How does a small protein grip a surface where greasy side chains sit among charged ones? Covering the first is favorable, but taking water away from the second has a price. That is the problem posed by our target, an HTH hxlR-type domain-containing protein from Lactobacillaceae, whose site mixes valines, leucine and prolines with lysines, arginines and glutamates.

Here is the target: MAKAKNEFTNGASLTLKILGTKWKPLIICHLIDGPLRTLELQRRVKGISAKVLVEQLKQLEADEIIDRRVFNEVPPHVEYSLTTTGHSLAKVLGSMSYWGEQQAQQLNNNGQNIKLEYLDHEKWTK

And here is our starting minibinder, 63 residues long: MDFKKFTREEVIEYILDEFVPNPDEILEKHGFEDFFENGGVSSEADDKIFNELIEERYEELIA

Predicted starting complex, target first:
């Protein structure tokens, strides 16, 4: 049976929907230390296309994870920052990253070849 | 505003900032309705078309 768009099995299901693909955690990670302009964010999230960035930013704003602030300069520019909710989610991601780093170590000890591009669990605690 | 006074990077950023709040509205102008959050997935072809829309908007602004 299909669930309604706003219905979720549990809190974990809602969290997974909010986090979506790999891009949202990466965007959240780079906003931990303060607000960033759109192109600086794109440069930091390596490999993200302009289309995906725009989609991810819209979704993160709609989920109240980031704030979008317009500065009325010439030309105007936008900065994105984590909301209070966004910072609390970043702490959840930090716990997830720590768990994943430990699990990768265990799997590699058992002969898998798991490669993590970043070892970043400490960054999430800021 | 005279966009010729700004660097290409500044103008591209302005365009991206236009797209975030209303991407569907701008993309419908060029016939793309698959940019909904339900997709979440982007193809190389879709990325290429999106970049072309950015370039078209850039040329409009600096004209």
């Amino acid at each position: 049976m299909a669930k309604a768009k706003n219905e979720f099995t549990n809190g974990a299901s809602l969290t997974l929907k909010i986090l979506g693909t790999k891009w949202k955690p990466l965007i959240i990670c780079h906003l931990i230390d303060g607000p960033l302009r759109t192109l600086e964010l794109q440069r930091r999230v390596k490999g993200i296309s302009a289309k995906v960035l725009v989609e991810q930013l819209k979704q993160l704003e709609a989920d109240e994870i980031i704030d979008r602030r317009v500065f009325n300069e010439v030309p105007p520019h936008v900065e994105y920052s984590l909301t209070t909710t966004g910072h609390s989610l970043a702490k959840v991601l930090g716990s997830m990253s720590y768990w994943g780093e430990q699990q990768a170590q265990q799997l590699n000890n058992n002969g898998q070849n798991i490669k993590l591009e970043y070892l970043d669990h400490e960054k999430w605690t800021k | 505003m005279d966009f010729k006074k700004f660097t290409r990077e500044e103008v591209i950023e302005y365009i991206l900032d236009e797209f975030v709040p209303n991407p569907d509205e701008i993309l419908e102008k060029h016939g793309f309705e698959d940019f909904f959050e339900n997709g979440g997935v982007s193809s190389e072809a879709d990325d290429k078309i999106f970049n072309e829309l950015i370039e078209e908007r850039y040329e409009e602004l600096i004209a």

All the structures and binding changes we discuss are computed predictions, not laboratory observations. Each variant is made from the current lead, the best design so far, and compared with it. At first, that is the starting design.

## Variant 1: F50E

Put simply, F50E is predicted to make this binder stick less tightly. In the binder's third helix, F50 rests against the target's A50, K51 and V54. Glutamate might seem a good partner for that lysine, but it puts a charge beside alanine and valine. Losing the nonpolar contact is a plausible cause, although the variant cannot be placed on the target reliably. We keep F50.

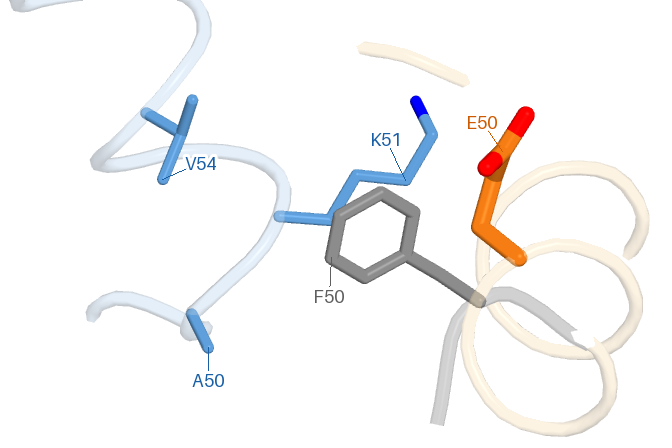
Binder mutation F50E beside target A50, K51 and V54, with the old side chain gray, the new one orange and target residues blue. Dashes in these pictures mark polar contacts in a single prediction; the description keeps to bonds found in a majority of the models.

## Variant 2: M1W and F50Q

For the M1W and F50Q variant, predicted affinity falls sharply. The binder's M1 normally lies against the target loop of V74, P75 and P76. Tryptophan may be too bulky there, while glutamine removes the ring at binder position 50. With no trustworthy structure and two mutations at once, we cannot divide the blame, and we keep neither.

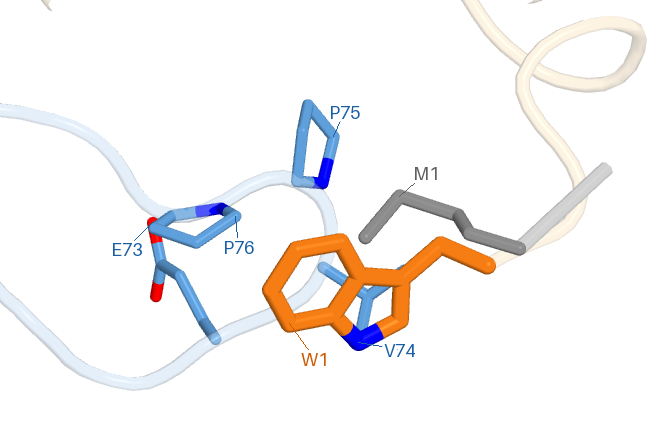
Binder mutation M1W beside target E73, V74, P75 and P76.

## Variant 3: E13D and N51S

Carrying E13D and N51S, the binder is essentially unchanged in predicted binding. E13, in its first helix, forms a salt bridge with target R37 and hydrogen bonds to the backbone of target T38 and L39. The shorter aspartate retains the bridge and the bond to L39, which may be enough. In the binder's third helix, N51 only grazes target A50, and serine finds no lasting partner. The current lead stays.

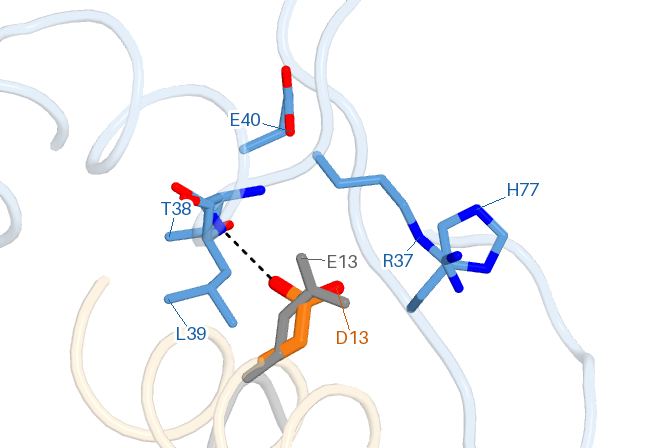
Binder mutation E13D among target R37, T38, L39, E40 and H77.

## Variant 4: F50I

With F50I present, the binder's hold is expected to loosen. Isoleucine is hydrophobic, so greasiness alone seems insufficient here. Perhaps its shorter, branched shape cannot span target A50, K51 and V54 as the ring does, though the modelled complex is too uncertain to show that. Phenylalanine stays.

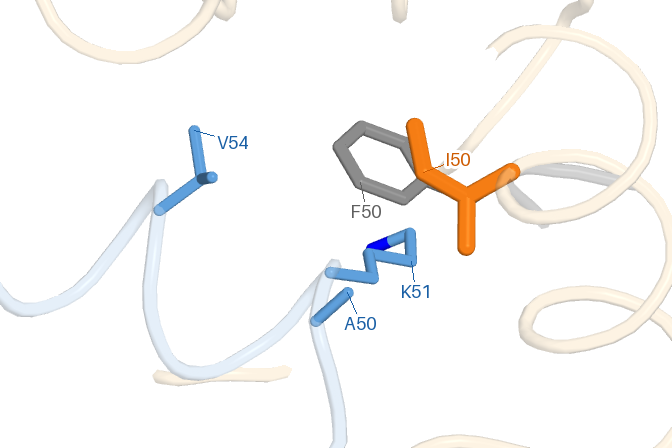
Binder mutation F50I facing target A50, K51 and V54.

## Variant 5: L16Q

Benchmarked against the current lead, the L16Q variant ranks lower for predicted binding. From the binder's first helix, L16 nestles against target T38 and L39. A polar amide probably covers their methyl groups less favorably, but we have no dependable placement for this variant. We retain leucine.

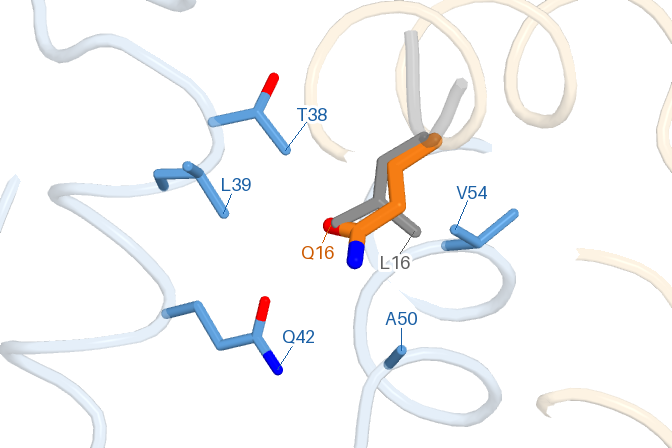
Binder mutation L16Q near target T38, L39, Q42, A50 and V54.

## Variant 6: F32L and F36L

The F32L and F36L variant is predicted to bind far more avidly than the current lead. Both positions lie in the loop between the binder's second and third helices, where neither phenylalanine touches the target consistently. Now L32 meets target K51, and L36 meets target Q59.

Notice that the neighbors join in. Binder L27 settles against target K51 and E55, and the backbone of binder E33 hydrogen bonds to that same lysine. The smaller side chains may let the whole loop lie closer to the target. We cannot credit either mutation alone, and both go forward in the new lead.

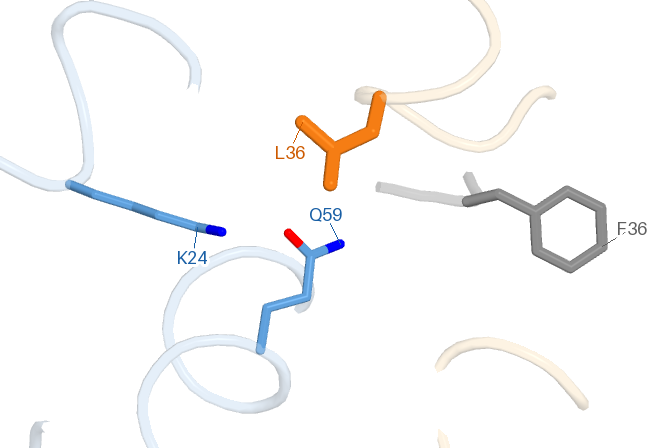
Binder mutation F36L near target K24 and Q59, with the old binder superimposed on the new pose.

## Variant 7: F35V

Put simply, F35V leaves the modelled binder sticking about as before. In the current lead's loop, F35 touches target T21, W23, V52 and Q56, while its backbone hydrogen bonds to target E55. Valine keeps that bond and rests against target V52 and E55, and binder S42 gains a hydrogen bond to target K51. Either the ring contributes little or the new contacts compensate. We do not adopt the mutation.

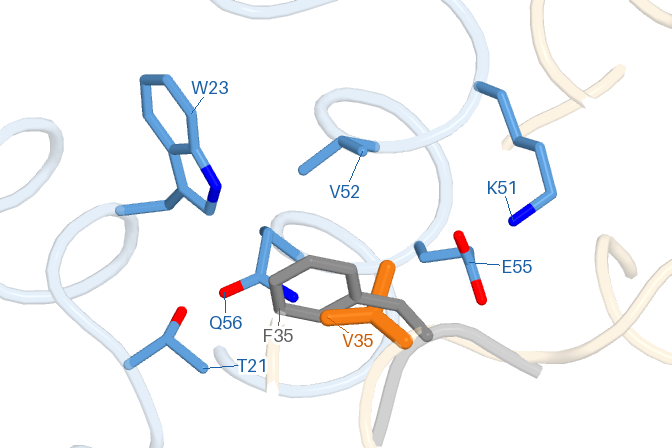
Binder mutation F35V among target T21, W23, V52, E55 and Q56.

## Variant 8: E9R and F50W

For the E9R and F50W variant, computed affinity falls. In the binder's first helix, arginine preserves E9's contact with target L39 but loses the salt bridge to target R43, whose charge it now shares. At binder position 50, tryptophan touches target K51 and V54 but no longer A50. Either loss could matter, and both mutations are dropped.

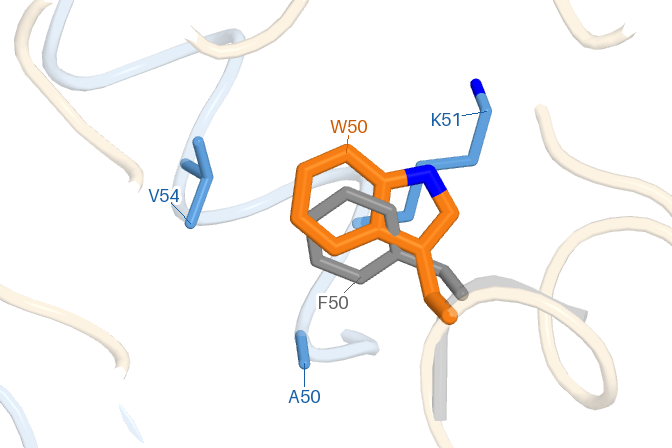
Binder mutation F50W beside target A50, K51 and V54.

## Variant 9: F6I and D34Y

Carrying F6I and D34Y, the binder is severely impaired in predicted binding. Near its N terminus, F6 covers target V74 and P75, whereas isoleucine reaches only the proline. The binder's loop residue D34 sits near the similarly charged target E55; tyrosine removes that charge but makes no stable contact.

The binder also shifts. Its V20 leaves target V54, L57 and K58, while its L16 picks up target A50 and V54, and its P21 also meets that valine. This looks like a poor exchange, though we cannot assign it to one mutation. We keep neither.

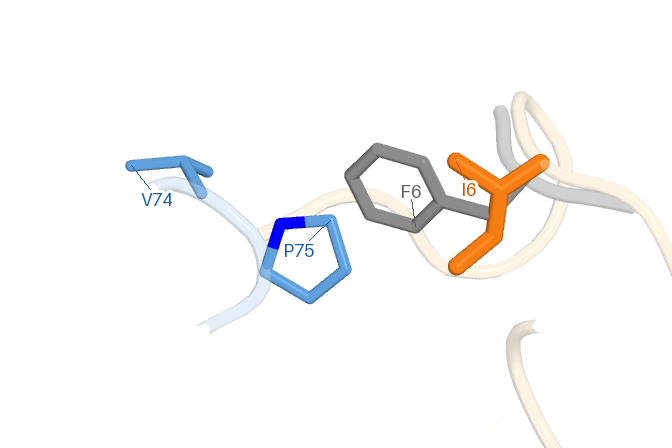
Binder mutation F6I next to target V74 and P75.

## Variant 10: F19Y and D34Q

With F19Y and D34Q present, the binder's hold is expected to loosen greatly. Position 19, in its first helix, touches target V54 with either ring. Glutamine at binder position 34 removes the charge near target E55 without finding a steady partner. Elsewhere, binder V20 loses target V54 and L57, binder L16 trades target T38 for A50, and binder P21 gains packing against target K58.

So both variants that replace D34 fare badly, and both disturb binder V20. The aspartate might support the loop's shape, but it is never changed alone. The current lead stands.

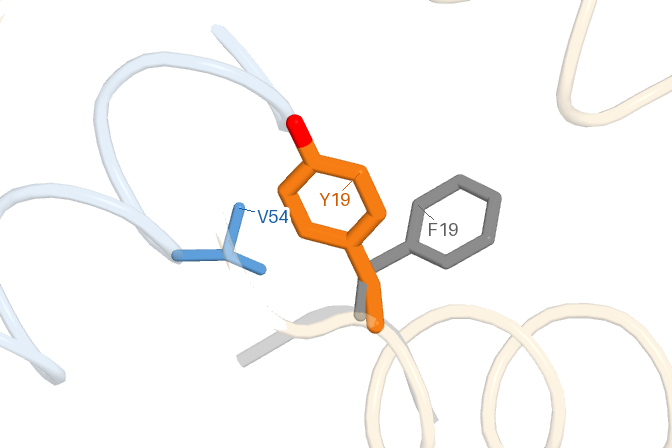
Binder mutation F19Y next to target V54.

## Variant 11: E10Q

Benchmarked against the current lead, E10Q ranks about equally for predicted binding. This position in the binder's first helix merely brushes target P75, as either acid or amide, so its charge seems to matter little. We leave it as glutamate.

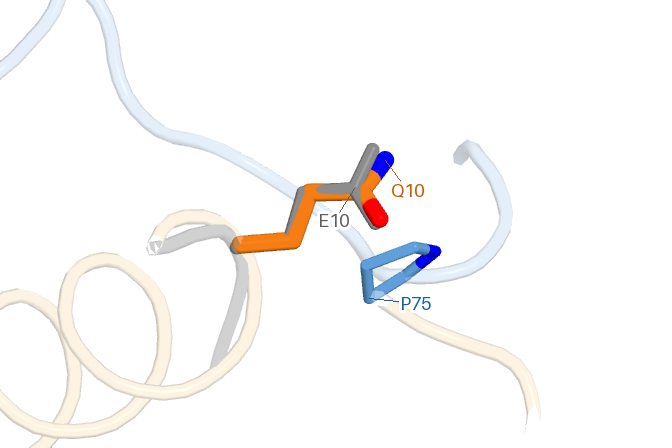
Binder mutation E10Q near target P75.

## Variant 12: F50Q

The F50Q variant is predicted to bind much less avidly than the current lead. We have seen this mutation paired with M1W; here it is damaging by itself, even with the leucines in the loop. No reliable structure emerges, but an amide is presumably a poor substitute for the ring over target A50, K51 and V54. We set it aside.

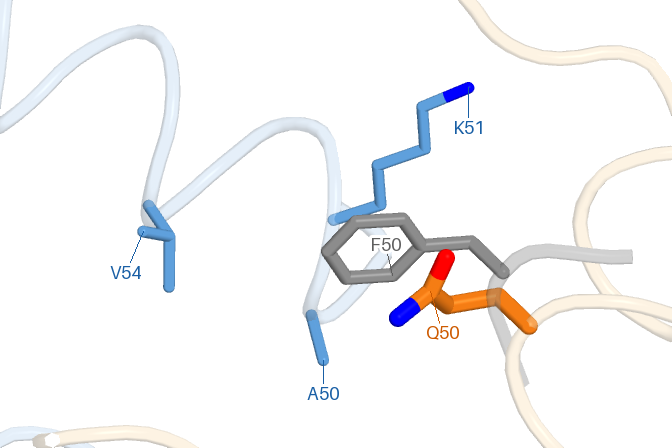
Binder mutation F50Q facing target A50, K51 and V54.

## Variant 13: E9A and F50D

Put simply, E9A and F50D together are predicted to make this binder stick far less tightly. Alanine cannot form E9's salt bridge to target R43, and aspartate offers a short, charged group where F50 covers nonpolar surface. These explanations are inferences, because the variant's placement is uncertain. Neither mutation goes forward.

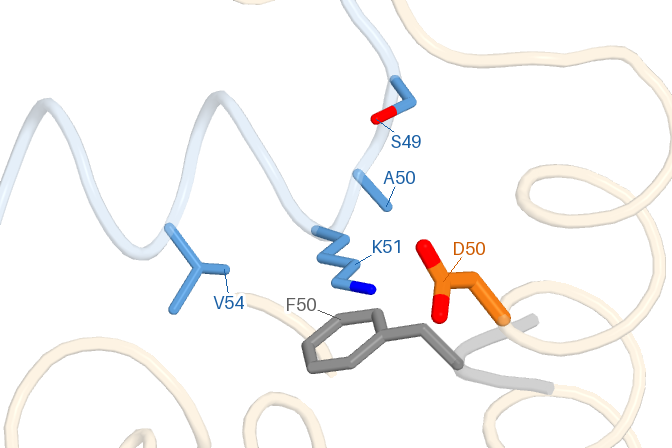
Binder mutation F50D beside target S49, A50, K51 and V54.

## Variant 14: L16F and F35Y

For the L16F and F35Y variant, predicted affinity drops below that of the current lead. Binder F16 keeps leucine's contacts with target T38 and L39 and adds Q42, A50 and L53. Binder Y35 gives up target Q56 but gains hydrogen bonds to target T21 and W23, and binder P23 now touches target E55. These richer contacts do not explain the result. Crowding or the cost of burying a hydroxyl might, and we keep neither mutation.

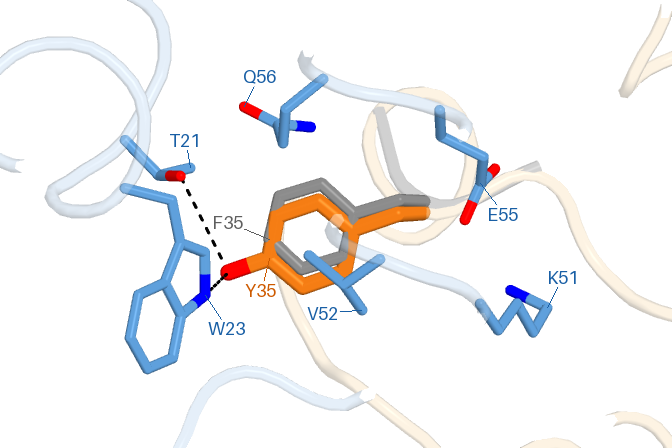
Binder mutation F35Y among target T21, W23, V52, E55 and Q56.

## Variant 15: P23L

Carrying P23L, the binder is improved in predicted binding. Early in its second helix, P23 touches target V54 and K58. Leucine keeps both and extends to target E55. Remember that lysine and glutamate have hydrocarbon stems, which a longer nonpolar side chain may cover while their charged tips stay in water.

There are costs: binder F19 loses target V54, binder V20 loses target L57, and the backbone of binder P21 loses its hydrogen bond to target K58. The balance is still favorable, and P23L joins the current lead.

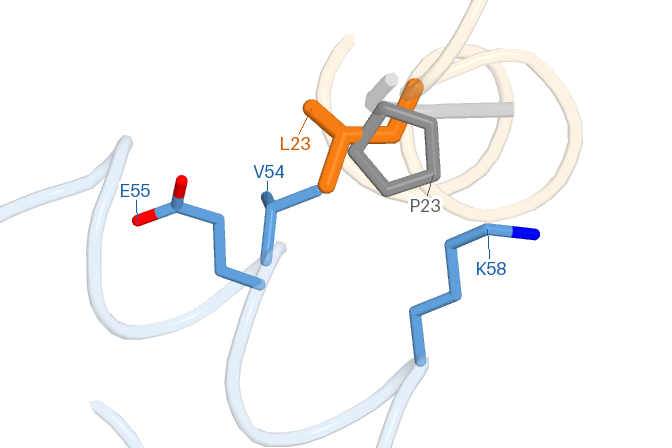
Binder mutation P23L beside target V54, E55 and K58.

## Variant 16: L23Y

With L23Y present, the binder's grip is expected to hold steady. Tyrosine retains leucine's contacts with target V54, E55 and K58, reaches target K51, and hydrogen bonds to both K51 and E55. Those bonds may simply repay the cost of pulling polar groups out of water. Leucine stays.

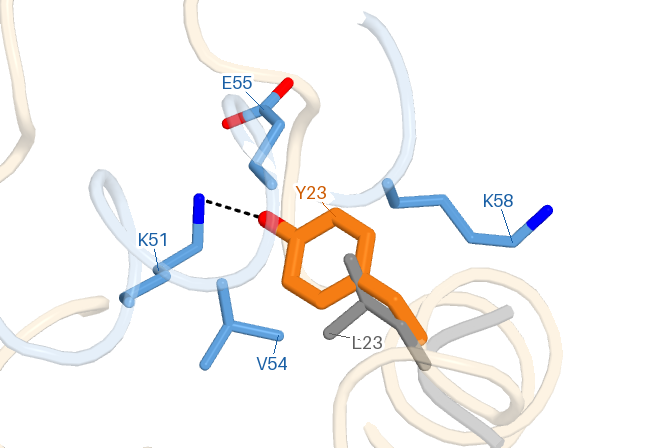
Binder mutation L23Y beside target K51, V54, E55 and K58.

## Variant 17: F35S

Benchmarked against the current lead, the F35S variant ranks higher for predicted binding. In the binder's loop, serine surrenders the ring's contacts with target T21, W23, V52 and Q56. It keeps the backbone hydrogen bond to target E55 and adds one from its hydroxyl. The backbone of binder G40 now bonds to target W23, and binder S42 to target K51, while packing is lost between binder L32 and target K51 and between binder D47 and target S49.

Valine, in an earlier lead, also brings the S42 bond, yet with no gain. The advantage may therefore lie in serine's hydroxyl, or in the room it leaves for G40. We keep F35S.

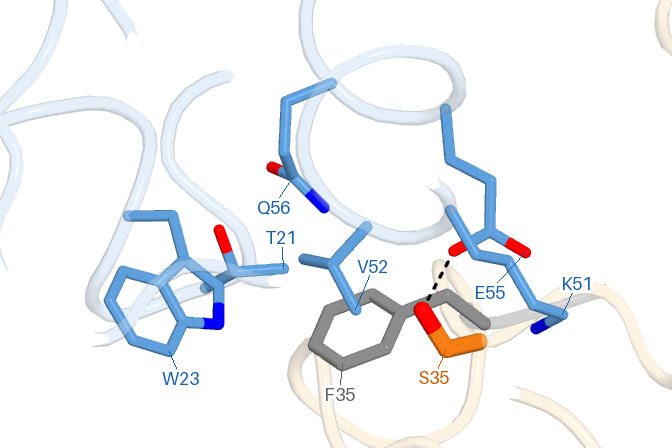
Binder mutation F35S among target T21, W23, K51, V52, E55 and Q56.

## What this target wants

The best design overall carries P23L, F32L, F35S and F36L, and is predicted to bind far better than the start, with a confidently modelled interface.

Here is its sequence: MDFKKFTREEVIEYILDEFVPNLDEILEKHGLEDSLENGGVSSEADDKIFNELIEERYEELIA

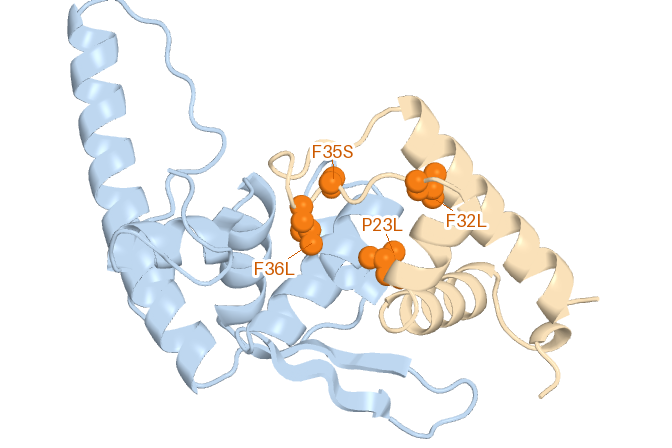
The whole final complex, with the target pale blue, the binder pale orange and side chains that differ from the start as orange spheres.

The predictions favor hydrophobic side chains of a particular shape. The clearest case is phenylalanine at binder position 50, over target A50, K51 and V54. They also favor leucine at binder position 16, beside target T38, and leucine or tyrosine at 23, across target V54, E55 and K58. In the binder's loop, they favor leucines at 32 and 36, tested only together, and a small hydrogen bond donor at 35, facing target E55.

Around these, the binder's acidic residues at 9 and 13 pair with target R43 and R37, and its M1 and F6 cover the target loop around V74 and P75, although these positions change only in double variants. Binder D17 and V20 also sit in the interface, but their alternatives are untested.

What the predictions discourage is swapping binder F50 for a polar, charged or smaller branched residue, or putting an amide at 16. They suggest caution with changes that pull binder V20 off target V54, and with larger rings that merely add contacts. On this surface, they favor nonpolar groups that fit closely, with polar groups placed where the target offers a partner.